The target is crossover junction endodeoxyribonuclease RusA.

Target sequence: MNEYQFVLPYPPSLNTYWRRRGSQYYISDKGQKYRKDVQQIIRQLKLDIFTKSRLRIKVIADVPDSRRRDLDNILKGLLDSLIHAGFAEDDEQFDDIRVIRGVKVPGGRLGIKITELESV

Starting nanobody, numbered sequentially along the chain: QVQLVESGGGLVQAGGSLRLSCAASGFTSSIKAMAWFRRAPGKEREFVAAILWDSGFTFYTDSVKGRFTISRDHAKNTVSLQMNSLRPEDTAVYYCAAFKNPIGGFFEDEVDYWGQGTRVTVSA

Folding the sequences together gives this model.
């Protein structure tokens, strides 16, 4: 059972990562930048492995400020960016997702642990 | 201008325990993560464990998971490594490290401050 751990930048908010036009969503400029930043980190870690495994992810979200923030606002951007970076094929692979509110840190950050689960 | 001073190294038999400590002094407000690396004889320095300074979130290399525990003390500006169930392959010089910008992995070449190292010898 493989485990991967790393630190990512805090993603743009849900309302900033995606833009809405009618009933459709598309990625914003800030979302595109976040995708590129995550991709560079994943490549440096040599984690562009396209795993097909079922996945567990733990996230400690160290928020950038004291404003009220829903923890789930980061998940779509985070998981989208990991798929785009080539870590896994589809965010449907994440069977166990745990997000824990951390502390305030200037600029924010995410502590990440991802575990490949056994197929049995 | 941060100084890191390790202590707690020594000789121990396999199966034994040691607790390493690293005290930070100087301009410590810039430190956002602290870590332990180790260099075994004839090998390159490798990552052992890290802790995000503010949140306490921890990271471990696979070979030490379940045996080693990293912790920090904000009041004393110290990080500690409790090493249990020690094995001969844990023999190394252990270095304290500090990061100003812990984004990505905990790569040796991204360390901002190093300690002098403390020697740990685990005998069979």
């Amino acid at each position: 059972m493989n485990e991967y751990q790393f630190v990512l930048p805090y993603p743009p908010s849900l309302n900033t990562y995606w833009r809405r036009r009618g009933s459709q969503y598309y990625i914003s400029d800030k979302g595109q930048k976040y995708r590129k930043d995550v991709q560079q980190i994943i490549r440096q870690l040599k984690l562009d492995i396209f795993t097909k495994s079922r996945l567990r992810i733990k996230v400690i979200a160290d928020v950038p400020d004291s404003r009220r923030r829903d923890l789930d606002n980061i998940l779509k951007g985070l998981l989208d960016s990991l798929i785009h970076a080539g870590f896994a094929e589809d965010d449907e692979q994440f069977d166990d997702i745990r997000v824990i509110r951390g502390v305030k840190v200037p600029g924010g950050r995410l502590g990440i642990k991802i575990t490949e689960l056994e197929s049995v | 201008q941060v100084q890191l001073v390790e202590s707690g190294g020594g000789l121990v038999q396999a199966g034994g325990s040691l607790r390493l400590s690293c005290a930070a002094s100087g301009f410590t407000s810039s430190i956002k993560a602290m870590a332990w690396f180790r260099r075994a004889p004839g090998k390159e320095r490798e990552f052992v464990a890290a802790i995000l300074w503010d949140s306490g979130f921890t990271f471990y290399t696979d070979s030490v998971k379940g045996r080693f525990t990293i912790s920090r003390d904000h009041a004393k500006n110290t990080v500690s490594l409790q090493m249990n169930s020690l094995r001969p392959e844990d023999t190394a010089v252990y270095y304290c490290a500090a990061f100003k910008n812990p984004i990505g992995g905990f790569f040796e070449d991204e360390v901002d401050y190093w300690g002098q190292g403390t020697r740990v010898t685990v005998s069979a």

Every structure and binding outcome here comes from computation, and none has been measured.

## Candidate 1: Ile103

Is mutating the binder's isoleucine 103 to tyrosine something I'd regret, binding-wise?

Result: Probably; predicted binding gets worse, so the starting design remains the running best. Ile103, in CDR3, rests against the target's Pro9 and Ile41. With tyrosine the binder cannot be placed reliably, which suggests that a large, polar-tipped ring suits this hydrophobic patch less well.

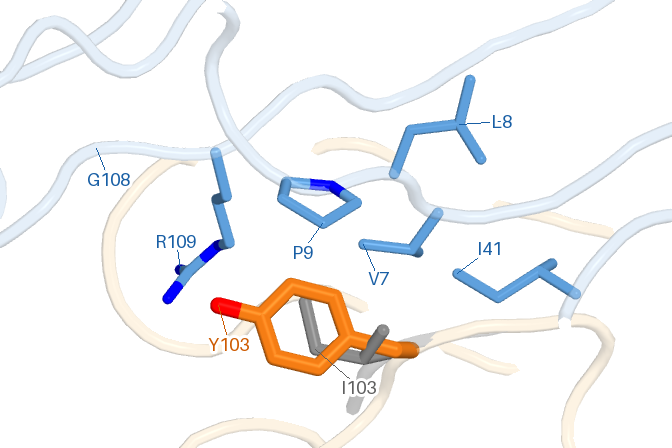
Isoleucine 103 (gray) to tyrosine (orange), with target residues including Pro9 and Ile41 in blue. Each close-up shows one of several predicted models, with close polar atoms joined by dashes; a bond that most other predictions lack is treated as absent in the text.

## Candidate 2: Phe59

Would phenylalanine 59 to asparagine hurt how this binder sticks to the target?

Result: Yes, it's predicted to hurt badly. This CDR2 ring lies across the target strand at Gln5, Phe6 and Val7. The mutant has no dependable pose, perhaps because a small polar amide cannot replace that broad nonpolar face.

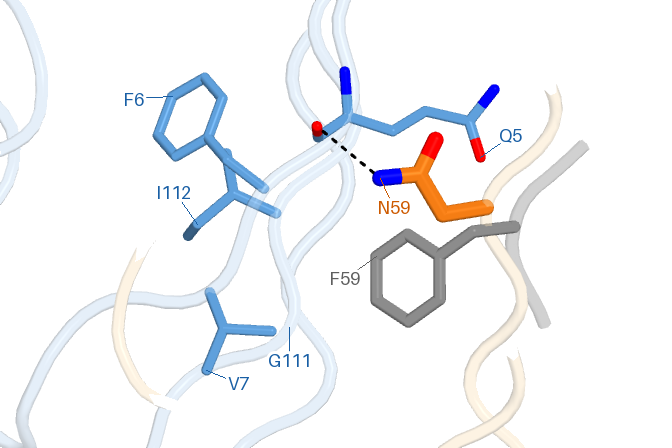
Phenylalanine 59 to asparagine, beside the target's Gln5, Phe6 and Val7.

## Candidate 3: Leu52 and Asp54

If the binder carried leucine 52 to aspartate and aspartate 54 to leucine, would its binding get stronger?

Result: No, it is expected to weaken sharply instead. In CDR2, Leu52 leans on the target's Arg109 and Asp54 on its Val105. The swap looks complementary, with acid near base and leucine near valine, yet no convincing complex emerges. Neither mutation can be blamed alone.

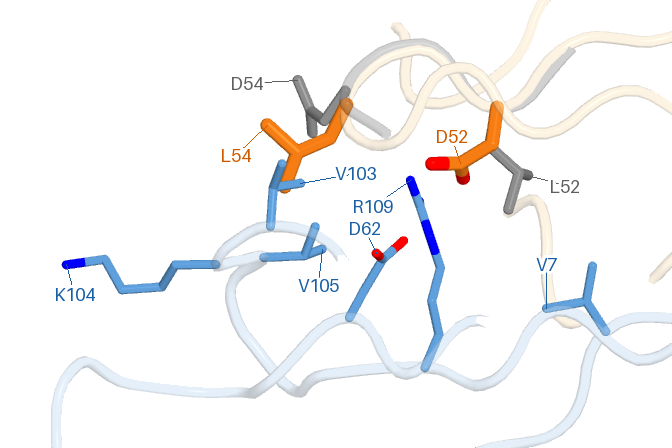
Leucine 52 to aspartate and aspartate 54 to leucine, overlaid on the earlier pose near the target's Val105 and Arg109.

## Candidate 4: Lys32

Is lysine 32 to aspartate something I'd regret ordering?

Result: Probably; computed binding gets far worse. Lys32, in CDR1, only grazes the target's Arg109, and the mutant's placement is uncertain. An acid would seem a better neighbour for arginine than lysine is, so the contacts don't explain the loss.

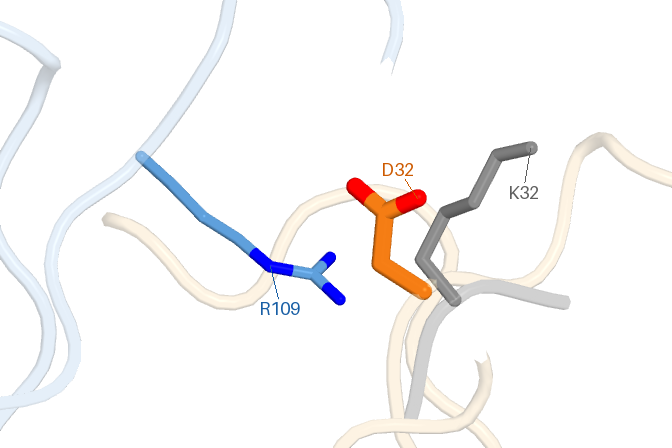
Lysine 32 to aspartate, overlaid on the earlier pose beside the target's Arg109.

## Candidate 5: Lys32

Would lysine 32 to tyrosine hurt the binder's hold on the target?

Result: Yes, a large loss is predicted. A bulky ring replaces the flexible chain that brushed the target's Arg109, and no reliable pose results. Tyrosine may be hard to accommodate here, though so light a contact offers little evidence.

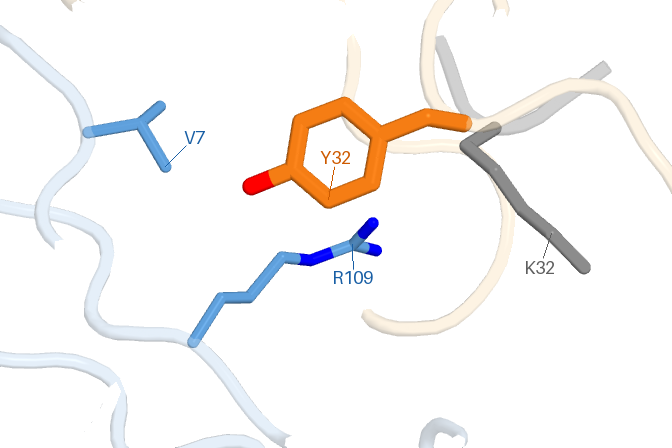
Lysine 32 to tyrosine, superimposed on the earlier pose next to the target's Arg109.

## Candidate 6: Gly104

If the binder carried glycine 104 to tryptophan, would it bind more strongly?

Result: No, modelled binding weakens greatly. Gly104, in CDR3, makes a backbone-to-backbone hydrogen bond with the target's Val7. Such a close approach probably leaves little room for a side chain, and the tryptophan version cannot be positioned with confidence.

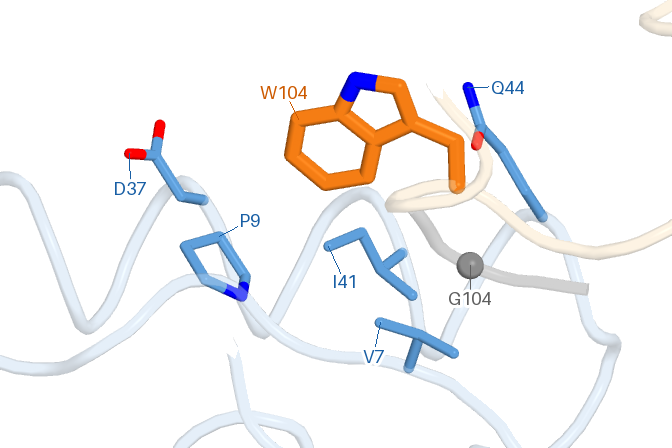
Glycine 104 to tryptophan, overlaid on the earlier pose among the target's Val7, Pro9, Ile41 and Gln44.

## Candidate 7: Ser55 and Gly104

Would I regret ordering serine 55 to leucine together with glycine 104 to valine?

Result: Probably; predicted binding gets much worse, with no trustworthy pose. Leucine lacks the hydroxyl that suits Ser55, in CDR2, to hydrogen bonding with the target's Asp62. Valine may also crowd the backbone bond to the target's Val7. Either or both could be responsible.

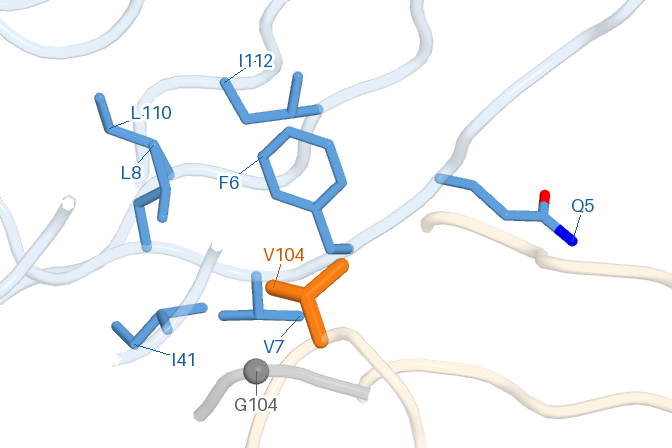
Glycine 104 to valine, laid onto the earlier pose near the target's Phe6, Val7 and Leu8.

## Candidate 8: Leu52

Would leucine 52 to glutamate hurt how this binder sticks?

Result: Yes, it's predicted to hurt a great deal. Leu52 sits against the target's Arg109, but offering that arginine an acid leaves the complex unresolved. As with the aspartate in candidate 3, the trouble may be lost nonpolar packing, since arginine has a hydrocarbon stem as well as a charge.

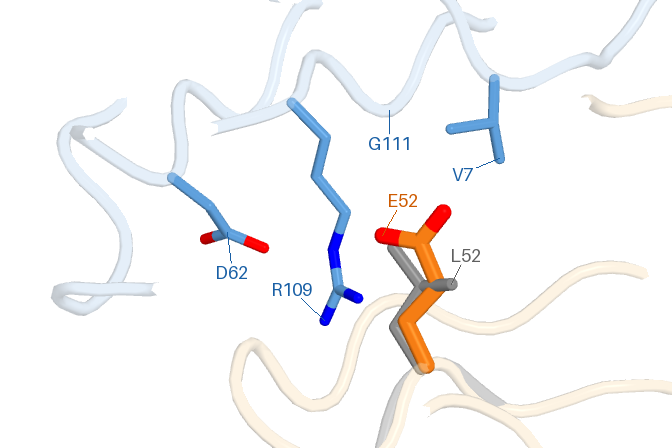
Leucine 52 to glutamate, overlaid on the earlier pose near the target's Val7, Asp62 and Arg109.

## Candidate 9: Gly105

If the binder carried glycine 105 to tyrosine, would its binding get stronger?

Result: No, it is expected to become far weaker. Gly105, in CDR3, just reaches the target's Leu45, while the mutant has no well-defined placement. The loop may depend on glycine's small size or its unusual backbone freedom.

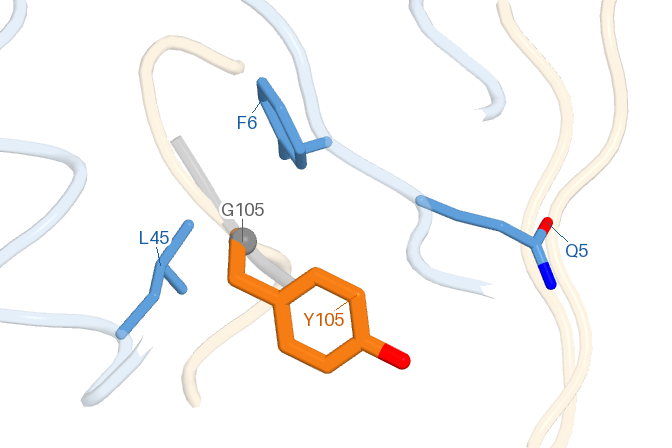
Glycine 105 to tyrosine, with the target's Gln5, Phe6 and Leu45.

## Candidate 10: Phe99

Is phenylalanine 99 to arginine something I'd regret ordering, binding-wise?

Result: No, it improves predicted binding, and this becomes the running best. Neither residue at this CDR3 position keeps a consistent contact with the target. Elsewhere, the binder's Phe57 loses its contact with target Ile112, its Phe59 loses target Phe6, and its own Asp62 comes near the like-charged target Glu3. None of that explains the gain, which may be an indirect effect on the loop.

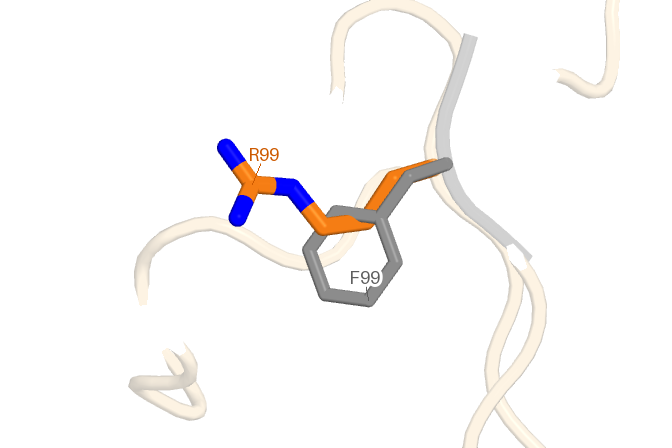
Phenylalanine 99 to arginine, with no target residue near enough to draw.

## Candidate 11: Ile103

With Arg99 in place, would isoleucine 103 to valine hurt binding?

Result: Yes, it's predicted to hurt severely. Valine is only one carbon smaller, yet the packing against the target's Pro9 and Ile41 gives way to an uncertain pose. Since tyrosine also does worse, this patch seems to select for isoleucine's particular size and shape.

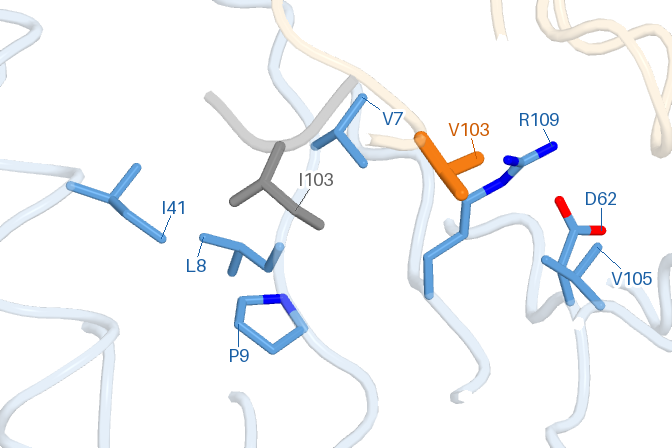
Isoleucine 103 to valine, superimposed on the earlier pose by the target's Leu8, Pro9 and Ile41.

## Candidate 12: Ser55 and Gly104

If the binder carried serine 55 to glutamate and glycine 104 to tyrosine, would it hold on more tightly?

Result: No, computed binding falls steeply, and no credible pose is found. Glutamate puts an acid where serine hydrogen bonded to the target's acidic Asp62, and tyrosine adds bulk at the backbone bond to the target's Val7. Repulsion and crowding are both plausible, but this pair cannot separate them.

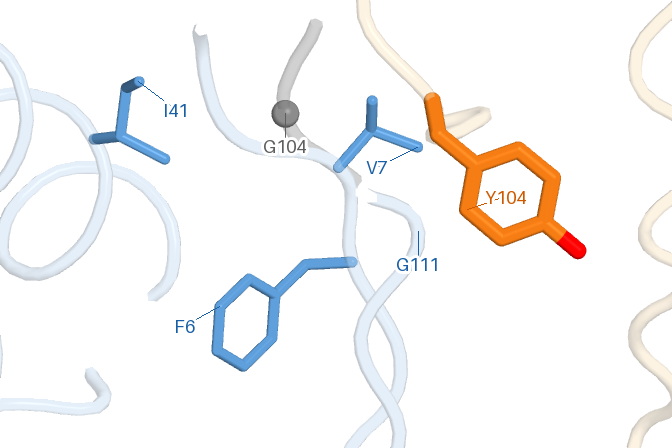
Glycine 104 to tyrosine, overlaid on the earlier pose near the target's Phe6, Val7 and Ile41.

## Candidate 13: Lys32 and Phe57

Would I regret ordering lysine 32 to glycine along with phenylalanine 57 to methionine?

Result: No, predicted binding improves, and both join Arg99 in the running best. Gly32 still skims the target's Arg109, and Met57, in CDR2, covers the target's Ile60, Gly111 and Lys113 as the ring did. The binder's Pro102 now settles against Arg109, and its Ile103 gains the target's Leu8. Removing lysine may make room for CDR3, or flexible methionine may let the binder seat better, but neither mutation can take the credit alone.

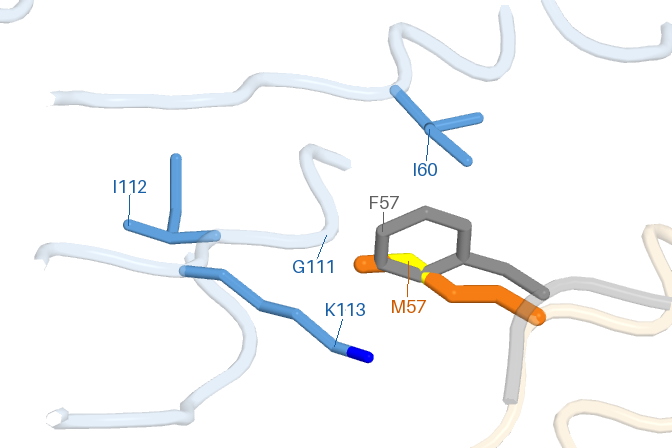
Phenylalanine 57 to methionine, with the target's Ile60, Gly111, Ile112 and Lys113.

## Candidate 14: Gly104

Would glycine 104 to glutamate hurt how the running best sticks to the target?

Result: Yes, it's predicted to hurt badly. The backbone hydrogen bond to the target's Val7 gives way to a complex that cannot be modelled confidently. Aromatic, branched and acidic replacements all appear in much poorer candidates, suggesting that what matters here is having no side chain.

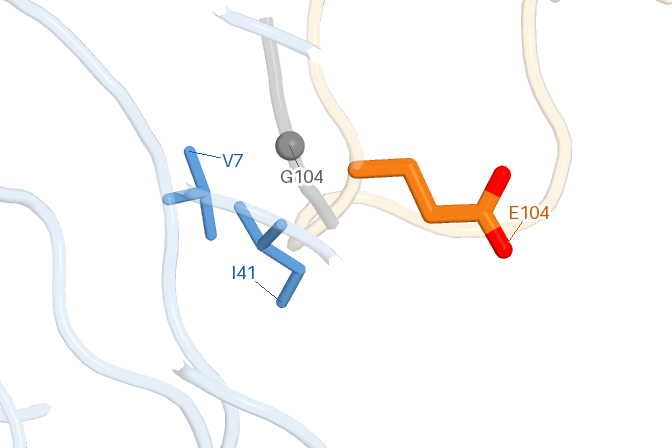
Glycine 104 to glutamate, laid onto the earlier pose beside the target's Val7 and Ile41.

## Candidate 15: Ser55

If the binder carried serine 55 to phenylalanine, would its binding get stronger?

Result: No, it is predicted to weaken greatly instead. In the running best, Ser55 only brushes the target's Asp62 and Val103. Phenylalanine presses against the target's Ile60 and Gly102, but the binder's Ile103 loses the target's Leu8. The ring may gain its local packing by shifting the fit elsewhere.

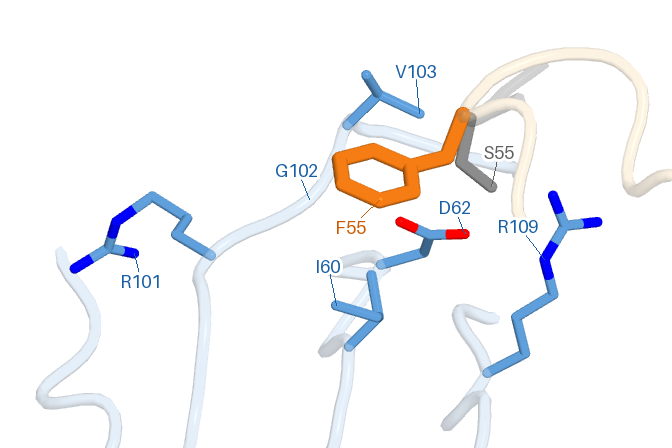
Serine 55 to phenylalanine, among the target's Ile60, Asp62, Gly102 and Val103.

## Candidate 16: Gly105

Is glycine 105 to asparagine something I'd regret ordering?

Result: Probably; modelled binding gets far worse. Asparagine turns a faint touch on the target's Leu45 into fuller packing, so the contacts don't account for the drop. Together with the tyrosine result, this hints that CDR3 needs glycine here for its shape.

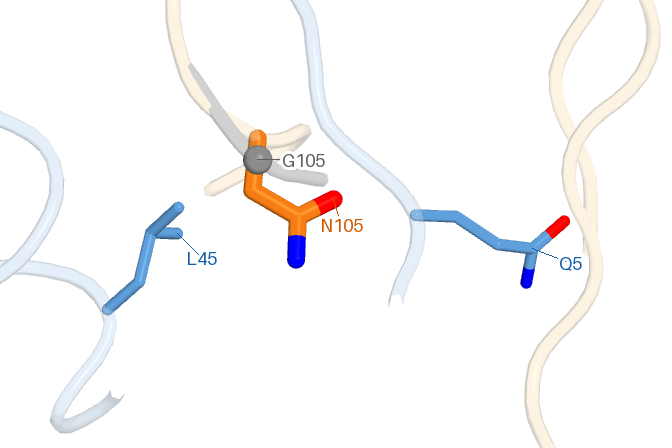
Glycine 105 to asparagine, near the target's Gln5 and Leu45.

## Candidate 17: Asp109

Would aspartate 109 to serine hurt how this binder sticks to the target?

Result: No, it's actually predicted to help, and Ser109 joins the running best. This CDR3 position has no lasting contact with the target before or after, so the contacts offer no explanation. Removing a charge might favor the loop's bound shape.

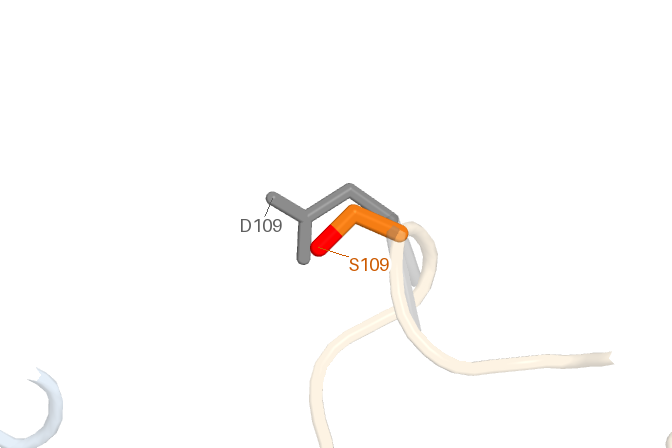
Aspartate 109 to serine, with no target residue close enough to show.

## Candidate 18: Ser55 and Phe106

If the binder carried serine 55 to tyrosine and phenylalanine 106 to serine, would its binding get stronger?

Result: No, it is expected to weaken sharply, and the pose becomes unreliable. Ser55 lightly touches the target's Asp62, Val103 and Arg109, while Phe106, in CDR3, grazes the target's Gln5 and Val7. A ring at 55 fares poorly alone in candidate 15, but losing Phe106 may contribute too.

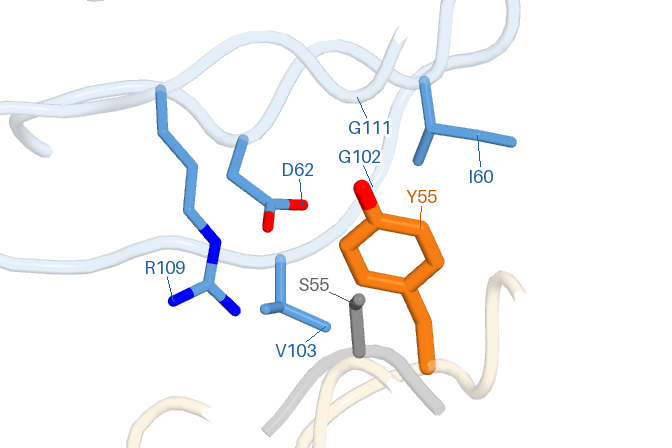
Serine 55 to tyrosine, near the target's Ile60, Asp62, Val103 and Arg109.

## The overall best

Candidate 17 is the overall best, carrying lysine 32 to glycine, phenylalanine 57 to methionine, phenylalanine 99 to arginine and aspartate 109 to serine. Its predicted binding is far better than the starting design's, and confidence in its modelled interface is moderate.

Final sequence: QVQLVESGGGLVQAGGSLRLSCAASGFTSSIGAMAWFRRAPGKEREFVAAILWDSGMTFYTDSVKGRFTISRDHAKNTVSLQMNSLRPEDTAVYYCAARKNPIGGFFESEVDYWGQGTRVTVSA

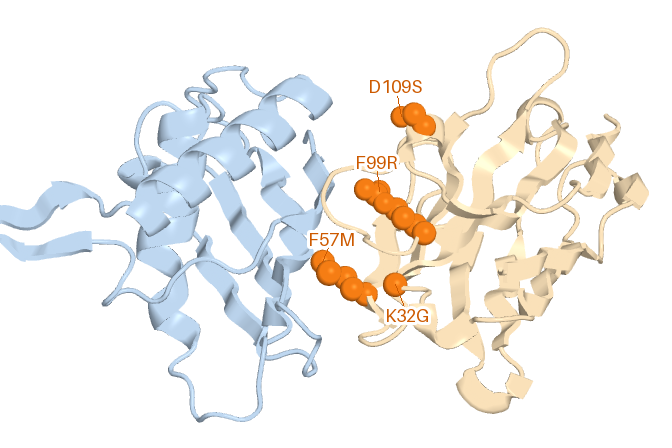
The whole final complex, with the target pale blue, the binder pale orange and the side chains that differ from the start as orange spheres.

## What this target wants

The predictions favor a binder that hydrogen bonds to the target's strands through backbone atoms, pairing binder Thr58 with target Lys113, Tyr60 with target Gln5, and Gly104 with target Val7.

Around those bonds they favor well-fitted nonpolar side chains. In CDR2, Met57 covers the target's Ile60, Gly111 and Lys113, and the Phe59 ring lies on the target's Gln5. In CDR3, Pro102 meets the target's Arg109, Ile103 fits its Leu8, Pro9 and Ile41, and Phe107 rests on its Gln44 and Leu45. Polar support comes from a salt bridge between binder Lys65 and target Glu3, and a hydrogen bond between binder Glu110 and target Gln44.

On the binder, the predictions favor keeping glycine at 104 and 105, isoleucine at 103, phenylalanine at 59, leucine at 52 and a small serine at 55. They disfavor acids at 32 or 52, despite the target's nearby Arg109, and aromatic rings at 32 or 55. They also favor Arg99 and Ser109, so CDR3 positions that make no consistent contact with the target deserve attention too.